# Comparing minibinder variants against a DUF192 protein

The target is a DUF192 domain-containing protein from Candidatus Hadarchaeia.

Target sequence: MGPRFPGKWKLIDSTTGTVIARRVGLADGFGSRFRGLMLRKRFPRGEALFFDFKKPGRNSVHMFFVRFPIDLLYLDSSFRVVEVRSYLRPWQLHRSRVVSRYLVELPAGTVSRLGVGLGHKIRLEKRF

Starting binder sequence: YEVTEEERRAAREYARGSVEEFKRLAAESSHEAAPTHLAQKFMGELSDLPPPLADVVVGDLQREFDALLKELQAQ

All structures here, and all verdicts on whether a change strengthens, weakens or maintains binding, are computed rather than measured.

## 1. P to N at position 35

In the binder's second helix, P35 rests against the target's L39 and F65. How does a design with asparagine here compare with the start?

Result: It is inferior by the score, and the starting design remains the current lead. No reliable bound arrangement is predicted. A polar amide is probably a poor partner for these two nonpolar side chains.

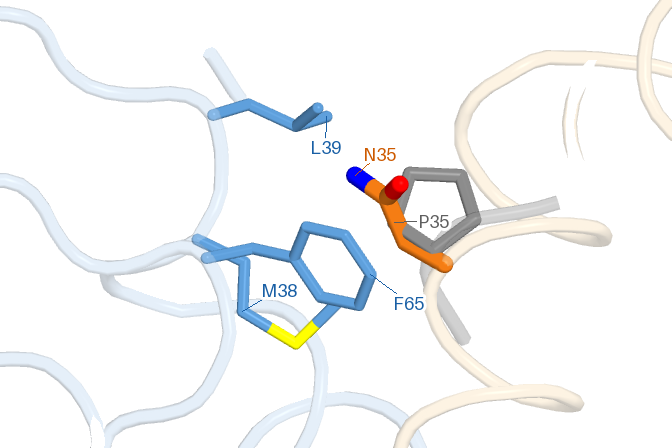
P to N at position 35, with the old side chain in gray, the new one in orange and target residues M38, L39 and F65 in blue. The close-ups each come from a single predicted structure, whose polar contacts are dashed; the description keeps to bonds found in a majority of the models.

## 2. L to I at position 61

L61, in the binder's third helix, lies against the target's W91. What happens when its isomer, isoleucine, takes its place?

Result: By the score, this design is inferior, so leucine stays. The binder cannot be placed on the target with confidence. Isoleucine branches close to the backbone, which may fit the helix or its surroundings less well.

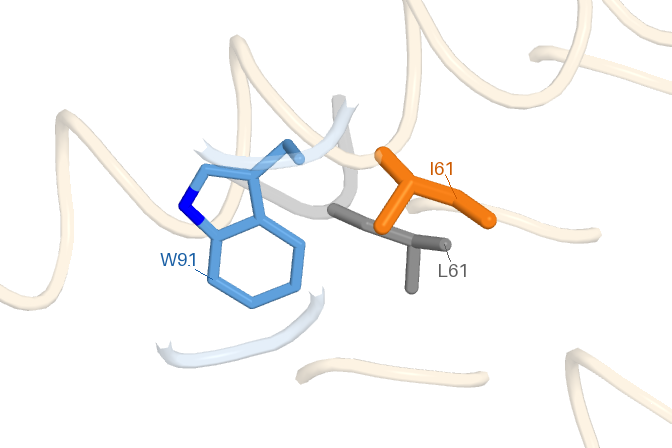
L to I at position 61, beside the target's W91.

## 3. M to Q at position 43

From the second helix, the binder's M43 contacts the target's H62 and F64. How does glutamine, similar in length but polar, fare?

Result: The design is far inferior by the score and is set aside. Its position on the target is uncertain, but a plausible cause is the loss of a nonpolar cover for the target's F64 ring.

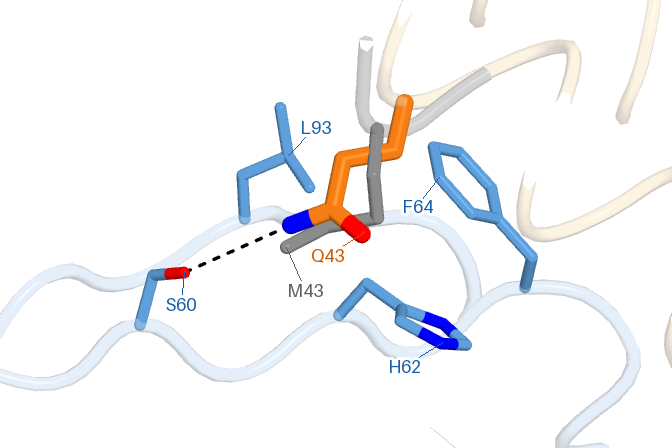
M to Q at position 43, with target residues S60, H62, F64 and L93.

## 4. A to F at position 54

A54, in the binder's third helix, makes no consistent contact with the target. What does a change to phenylalanine do?

Result: Far superior by the score, this design becomes the current lead. F54 packs against L93 on a target strand, while the binder's L46 and V58 lose their packing against the target's F64 and W91, respectively. The ring likely buries nonpolar surface that alanine cannot reach, outweighing those losses.

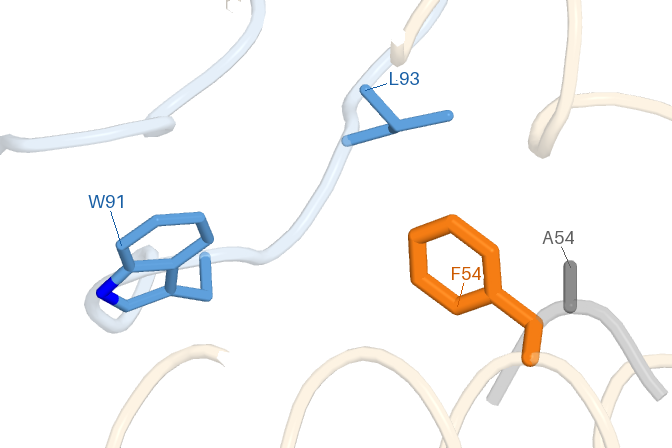
A to F at position 54, near the target's W91 and L93.

## 5. V to K at position 58

In the current lead, V58 of the third helix only grazes the target's F64 and W91. How does lysine compare?

Result: It is far inferior by the score, and valine is kept. K58 does pack against the target's W91, but bringing a charged group into this nonpolar region may cost more than the contact returns.

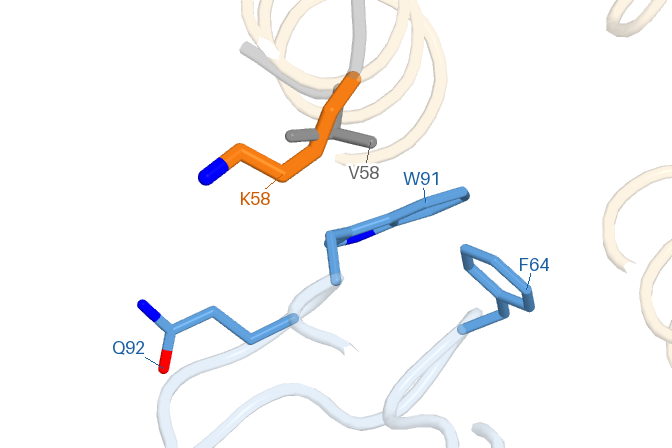
V to K at position 58, with target residues F64, W91 and Q92.

## 6. F to I at position 54

The binder's F54 sits against the target's L93. What follows when isoleucine, also hydrophobic, replaces it?

Result: The score ranks this design as inferior, so F54 stays. I54 hardly reaches the target's L93, although the binder's V58 regains its packing against the target's W91. Position 54 appears to need reach as well as nonpolar character.

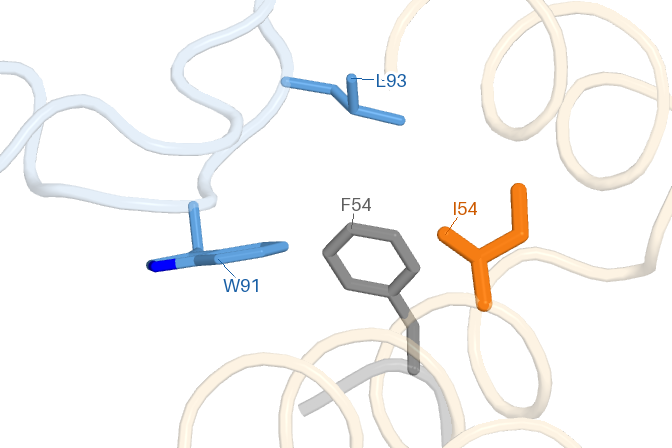
F to I at position 54, near the target's W91 and L93.

## 7. L to R at position 38

L38, in the binder's second helix, is one of several side chains gathered around the target's F65. What is the effect of arginine here?

Result: This design is far inferior by the score and is dropped. The prediction gives no dependable placement for it. A charged group probably disrupts the hydrophobic cluster that receives the target's ring.

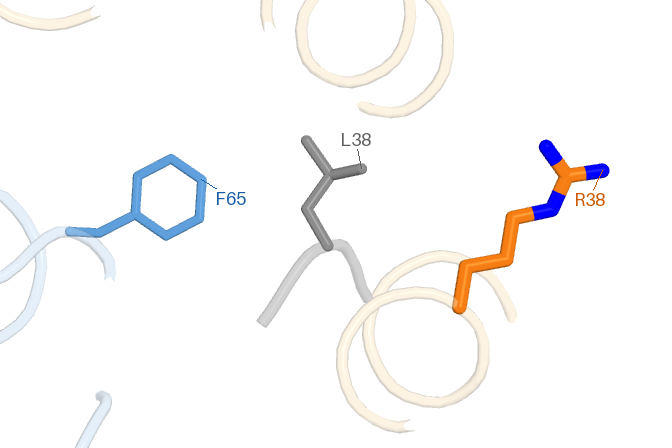
L to R at position 38, beside the target's F65, with the variant overlaid on the earlier design's pose.

## 8. M to Q at position 43, with F54 present

In the current lead, M43 touches the target's H62, F64 and L93. How does glutamine fare in this setting?

Result: It is inferior by the score, and methionine is retained. Q43 makes only faint contact with the target's S60, H62 and F64. Both tests of this change suggest that the site prefers a nonpolar side chain to an amide.

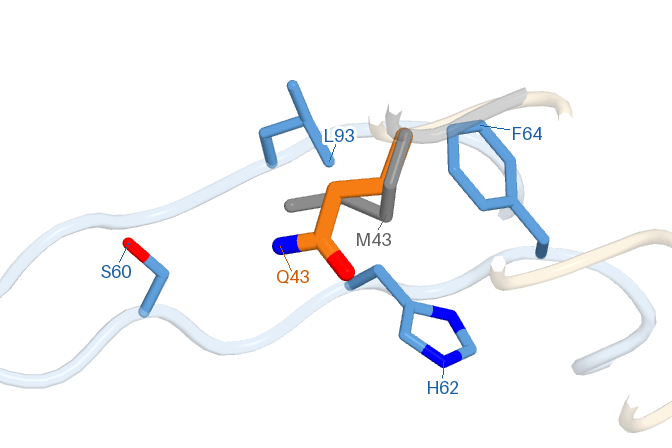
M to Q at position 43, among the target's S60, H62, F64 and L93.

## 9. P to A at position 35

The binder's P35 now contacts M38, L39 and F65 in the target's loops. Where does a design with alanine here stand?

Result: It is superior by the score and becomes the current lead, carrying A35 along with F54. Alanine keeps the packing against the target's L39 and F65, though not M38, so added contact does not explain the gain. It may suit the helix better than proline while remaining small and nonpolar, unlike asparagine.

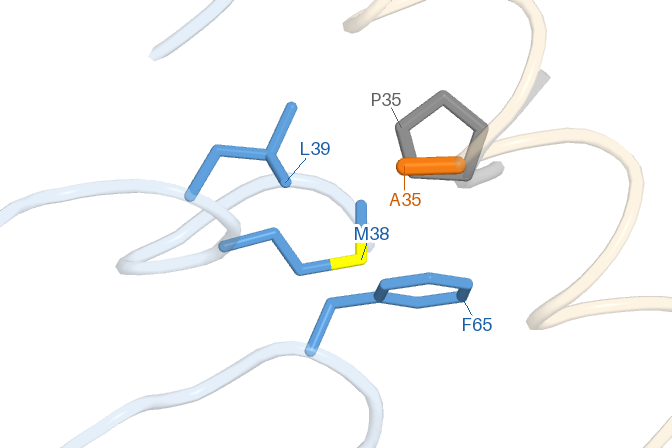
P to A at position 35, with target residues M38, L39 and F65.

## 10. Q to W at position 73

Near the end of the third helix, the binder's Q73 brushes the target's K41 and R67. What does tryptophan do here?

Result: The two designs are about level by the score, and the current lead stands. W73 packs against the target's L39, K41 and R67 and forms a backbone hydrogen bond with K41. The binder's T36 also picks up the target's F34. The extra contacts bring no clear predicted benefit, and they do not reveal why.

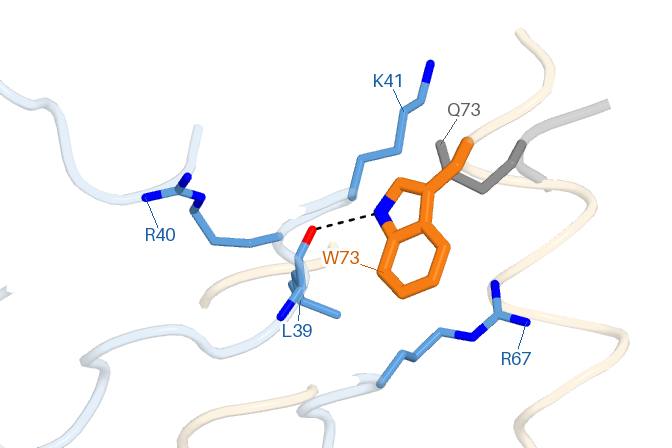
Q to W at position 73, near the target's L39, R40, K41 and R67.

## 11. A to K at position 35

The binder's A35 nestles against the target's L39 and F65. How does lysine compare?

Result: Lysine is inferior by the score, so alanine stays. K35 packs against the target's F65 but no longer L39, and the binder's F22 loses its own contact with that phenylalanine. The binder's E32 and M43 gain packing against the target's L39 and L93, respectively. A long, charged side chain likely unsettles a snug nonpolar site.

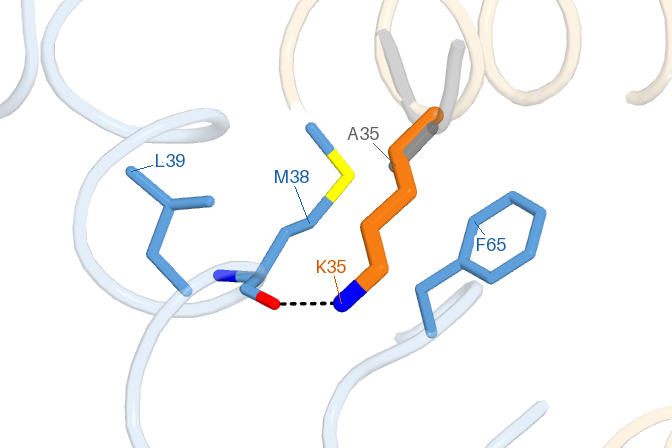
A to K at position 35, with target residues M38, L39 and F65.

## 12. H to A at position 31

H31, in the binder's second helix, makes glancing contact with the target's L39. What comes of trimming it to alanine?

Result: The score is essentially unchanged, and the current lead keeps histidine. A31 also just skims the target's L39, which suggests that the histidine ring contributes little to the interface.

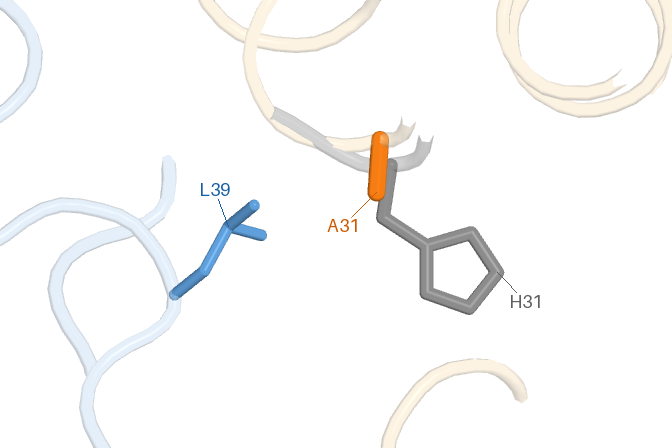
H to A at position 31, beside the target's L39.

## 13. Q to D at position 73

The binder's Q73 is still only lightly in touch with the target's K41 and R67. How does a design with aspartate here fare?

Result: Superior by the score, it takes over as the current lead, adding D73 to A35 and F54. D73 forms salt bridges with the target's K41 and R67 and packs against K41, while the binder's T36 gains contact with the target's F34. Charge pairing is the likely reason, since tryptophan brings the same T36 contact with no clear gain.

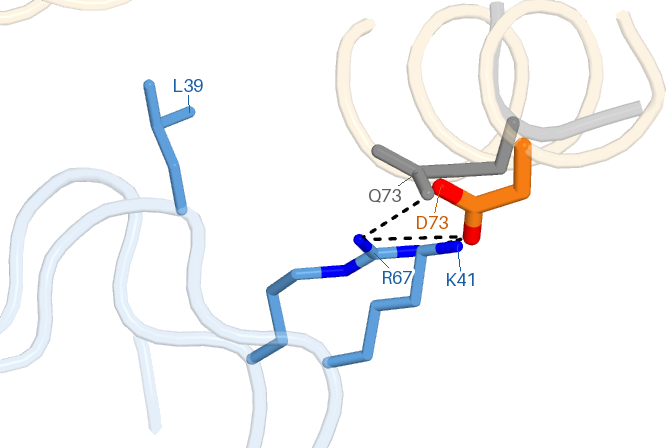
Q to D at position 73, near the target's L39, K41 and R67.

## 14. Q to G at position 40

In the second helix, the binder's Q40 leans on F34 of a target helix. What happens when glycine removes the side chain?

Result: The design is comparable by the score, and Q40 is kept. G40 scarcely meets the target's F34. The glutamine contact seems dispensable, perhaps because the binder's T36 and A39 also lie against that ring in the current lead.

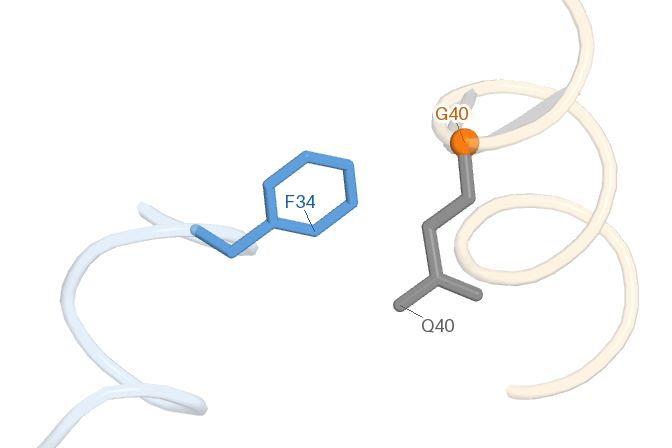
Q to G at position 40, beside the target's F34.

## 15. S to A at position 47

S47, in the binder's second helix, is just within reach of the target's L93. What is the effect of alanine, which lacks the hydroxyl?

Result: By the score it is roughly a tie, leaving the current lead in place. A47 touches the target's L93 just as lightly, so the hydroxyl appears to matter little.

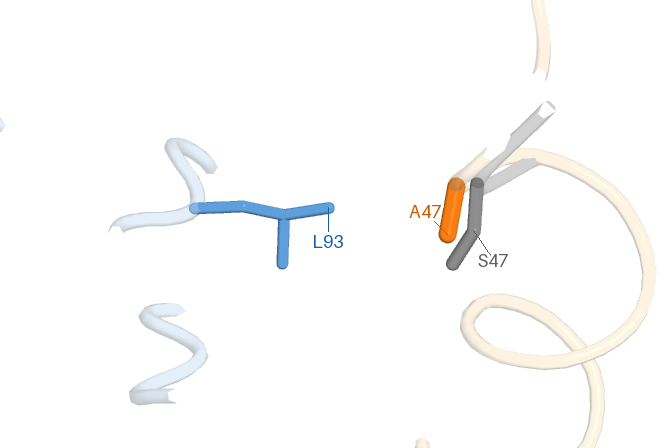
S to A at position 47, beside the target's L93.

## 16. Q to H at position 62

From the third helix, the binder's Q62 packs against the target's W91. How does histidine compare?

Result: It is about equal by the score and is not carried forward. H62 keeps the contact with the target's W91 and adds its neighbor P90. Either polar side chain seems able to cover this part of the loop.

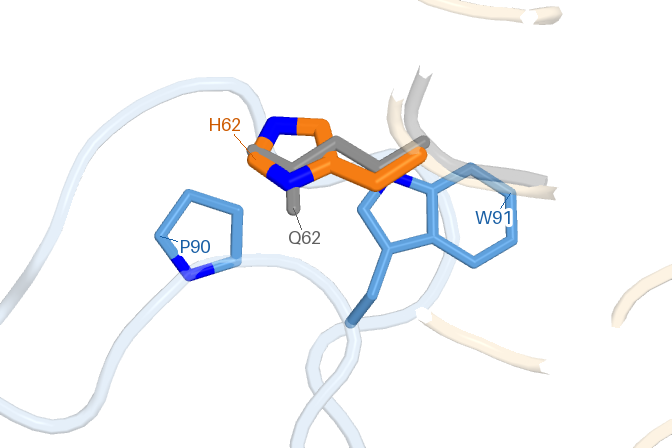
Q to H at position 62, with target residues P90 and W91.

## 17. L to A at position 61

The binder's L61 still rests on the target's W91. What does shortening it to alanine do?

Result: The score shows little difference, and leucine stays. A61 also packs against the target's W91, and the binder's F54 gains contact with the target's F64. Isoleucine's earlier drawback may therefore lie in its branched shape, although the two changes are made in different leads.

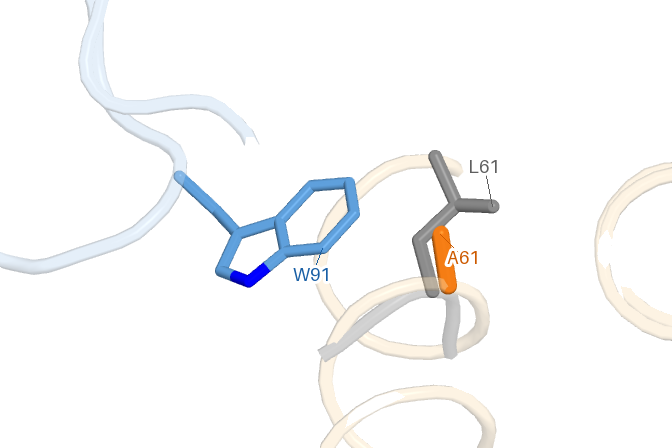
L to A at position 61, beside the target's W91.

## 18. A to Y at position 35

The binder's A35 contacts the target's L39 and F65. How does the aromatic side chain of tyrosine fare here?

Result: The design is far inferior by the score, so A35 remains. Y35 touches both target residues, but the binder's F22 and L69 lose their packing against the target's F65 and L39, respectively, and its D73 loses the salt bridge to the target's K41. The bulky ring probably wedges the surfaces apart.

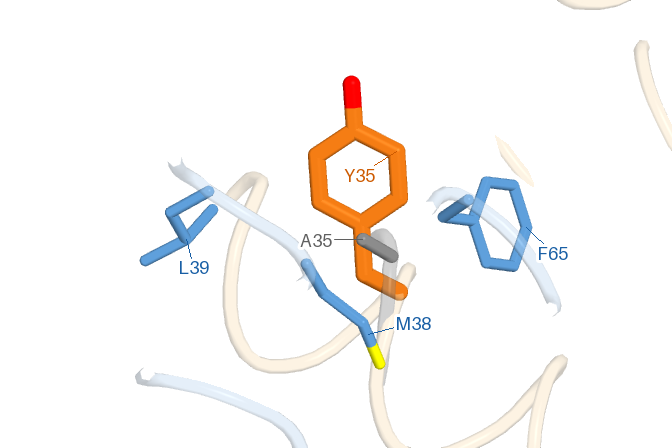
A to Y at position 35, with target residues M38, L39 and F65.

## The best design overall

The best design is that of step 13, which combines A to F at position 54, P to A at position 35 and Q to D at position 73. It is far superior to the start by the score, and its interface is predicted with confidence.

Final binder sequence: YEVTEEERRAAREYARGSVEEFKRLAAESSHEAAATHLAQKFMGELSDLPPPLFDVVVGDLQREFDALLKELDAQ

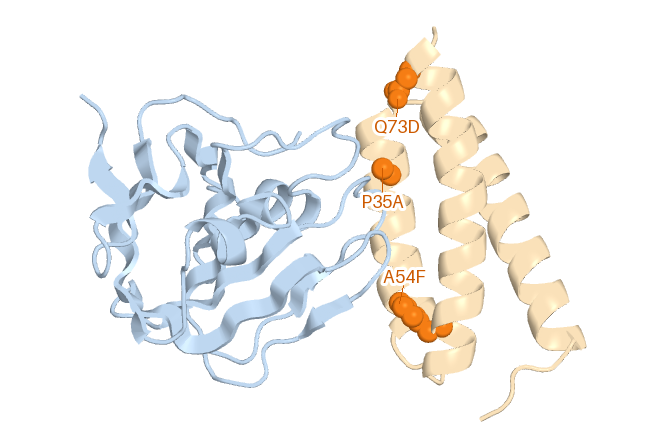
The whole final complex, with the target in pale blue, the binder in pale orange and the side chains that differ from the start as orange spheres.

## What this target wants from a binder

The predictions favor a largely hydrophobic face that covers the target's loop residues L39, F64, F65 and W91. The binder's F22, A35, L38, F42 and F65 surround the target's F65, while its A39, F42 and M43 meet the target's F64. The target's W91 is covered by binder positions 42, 61, 62 and 65, and the target's L39 by positions 35 and 69. Binder positions 22, 39, 42, 65 and 69 are never varied, so their roles rest on modelled contacts alone.

Among the binder positions tested, the predictions favor a small nonpolar residue at 35, leucine over arginine at 38 and methionine over glutamine at 43. They also favor a large hydrophobic ring at 54 to reach the target's L93, and an acidic side chain at 73 to pair with the target's K41 and R67. Binder positions 31, 40, 47 and 62 each tolerate the one change tried, and 61 tolerates alanine.

For predicted binding, the things to avoid are polar or bulky side chains at binder position 35, positive charge at 38 or 58, an amide at 43, shorter side chains at 54 and, at least in the starting design, isoleucine at 61.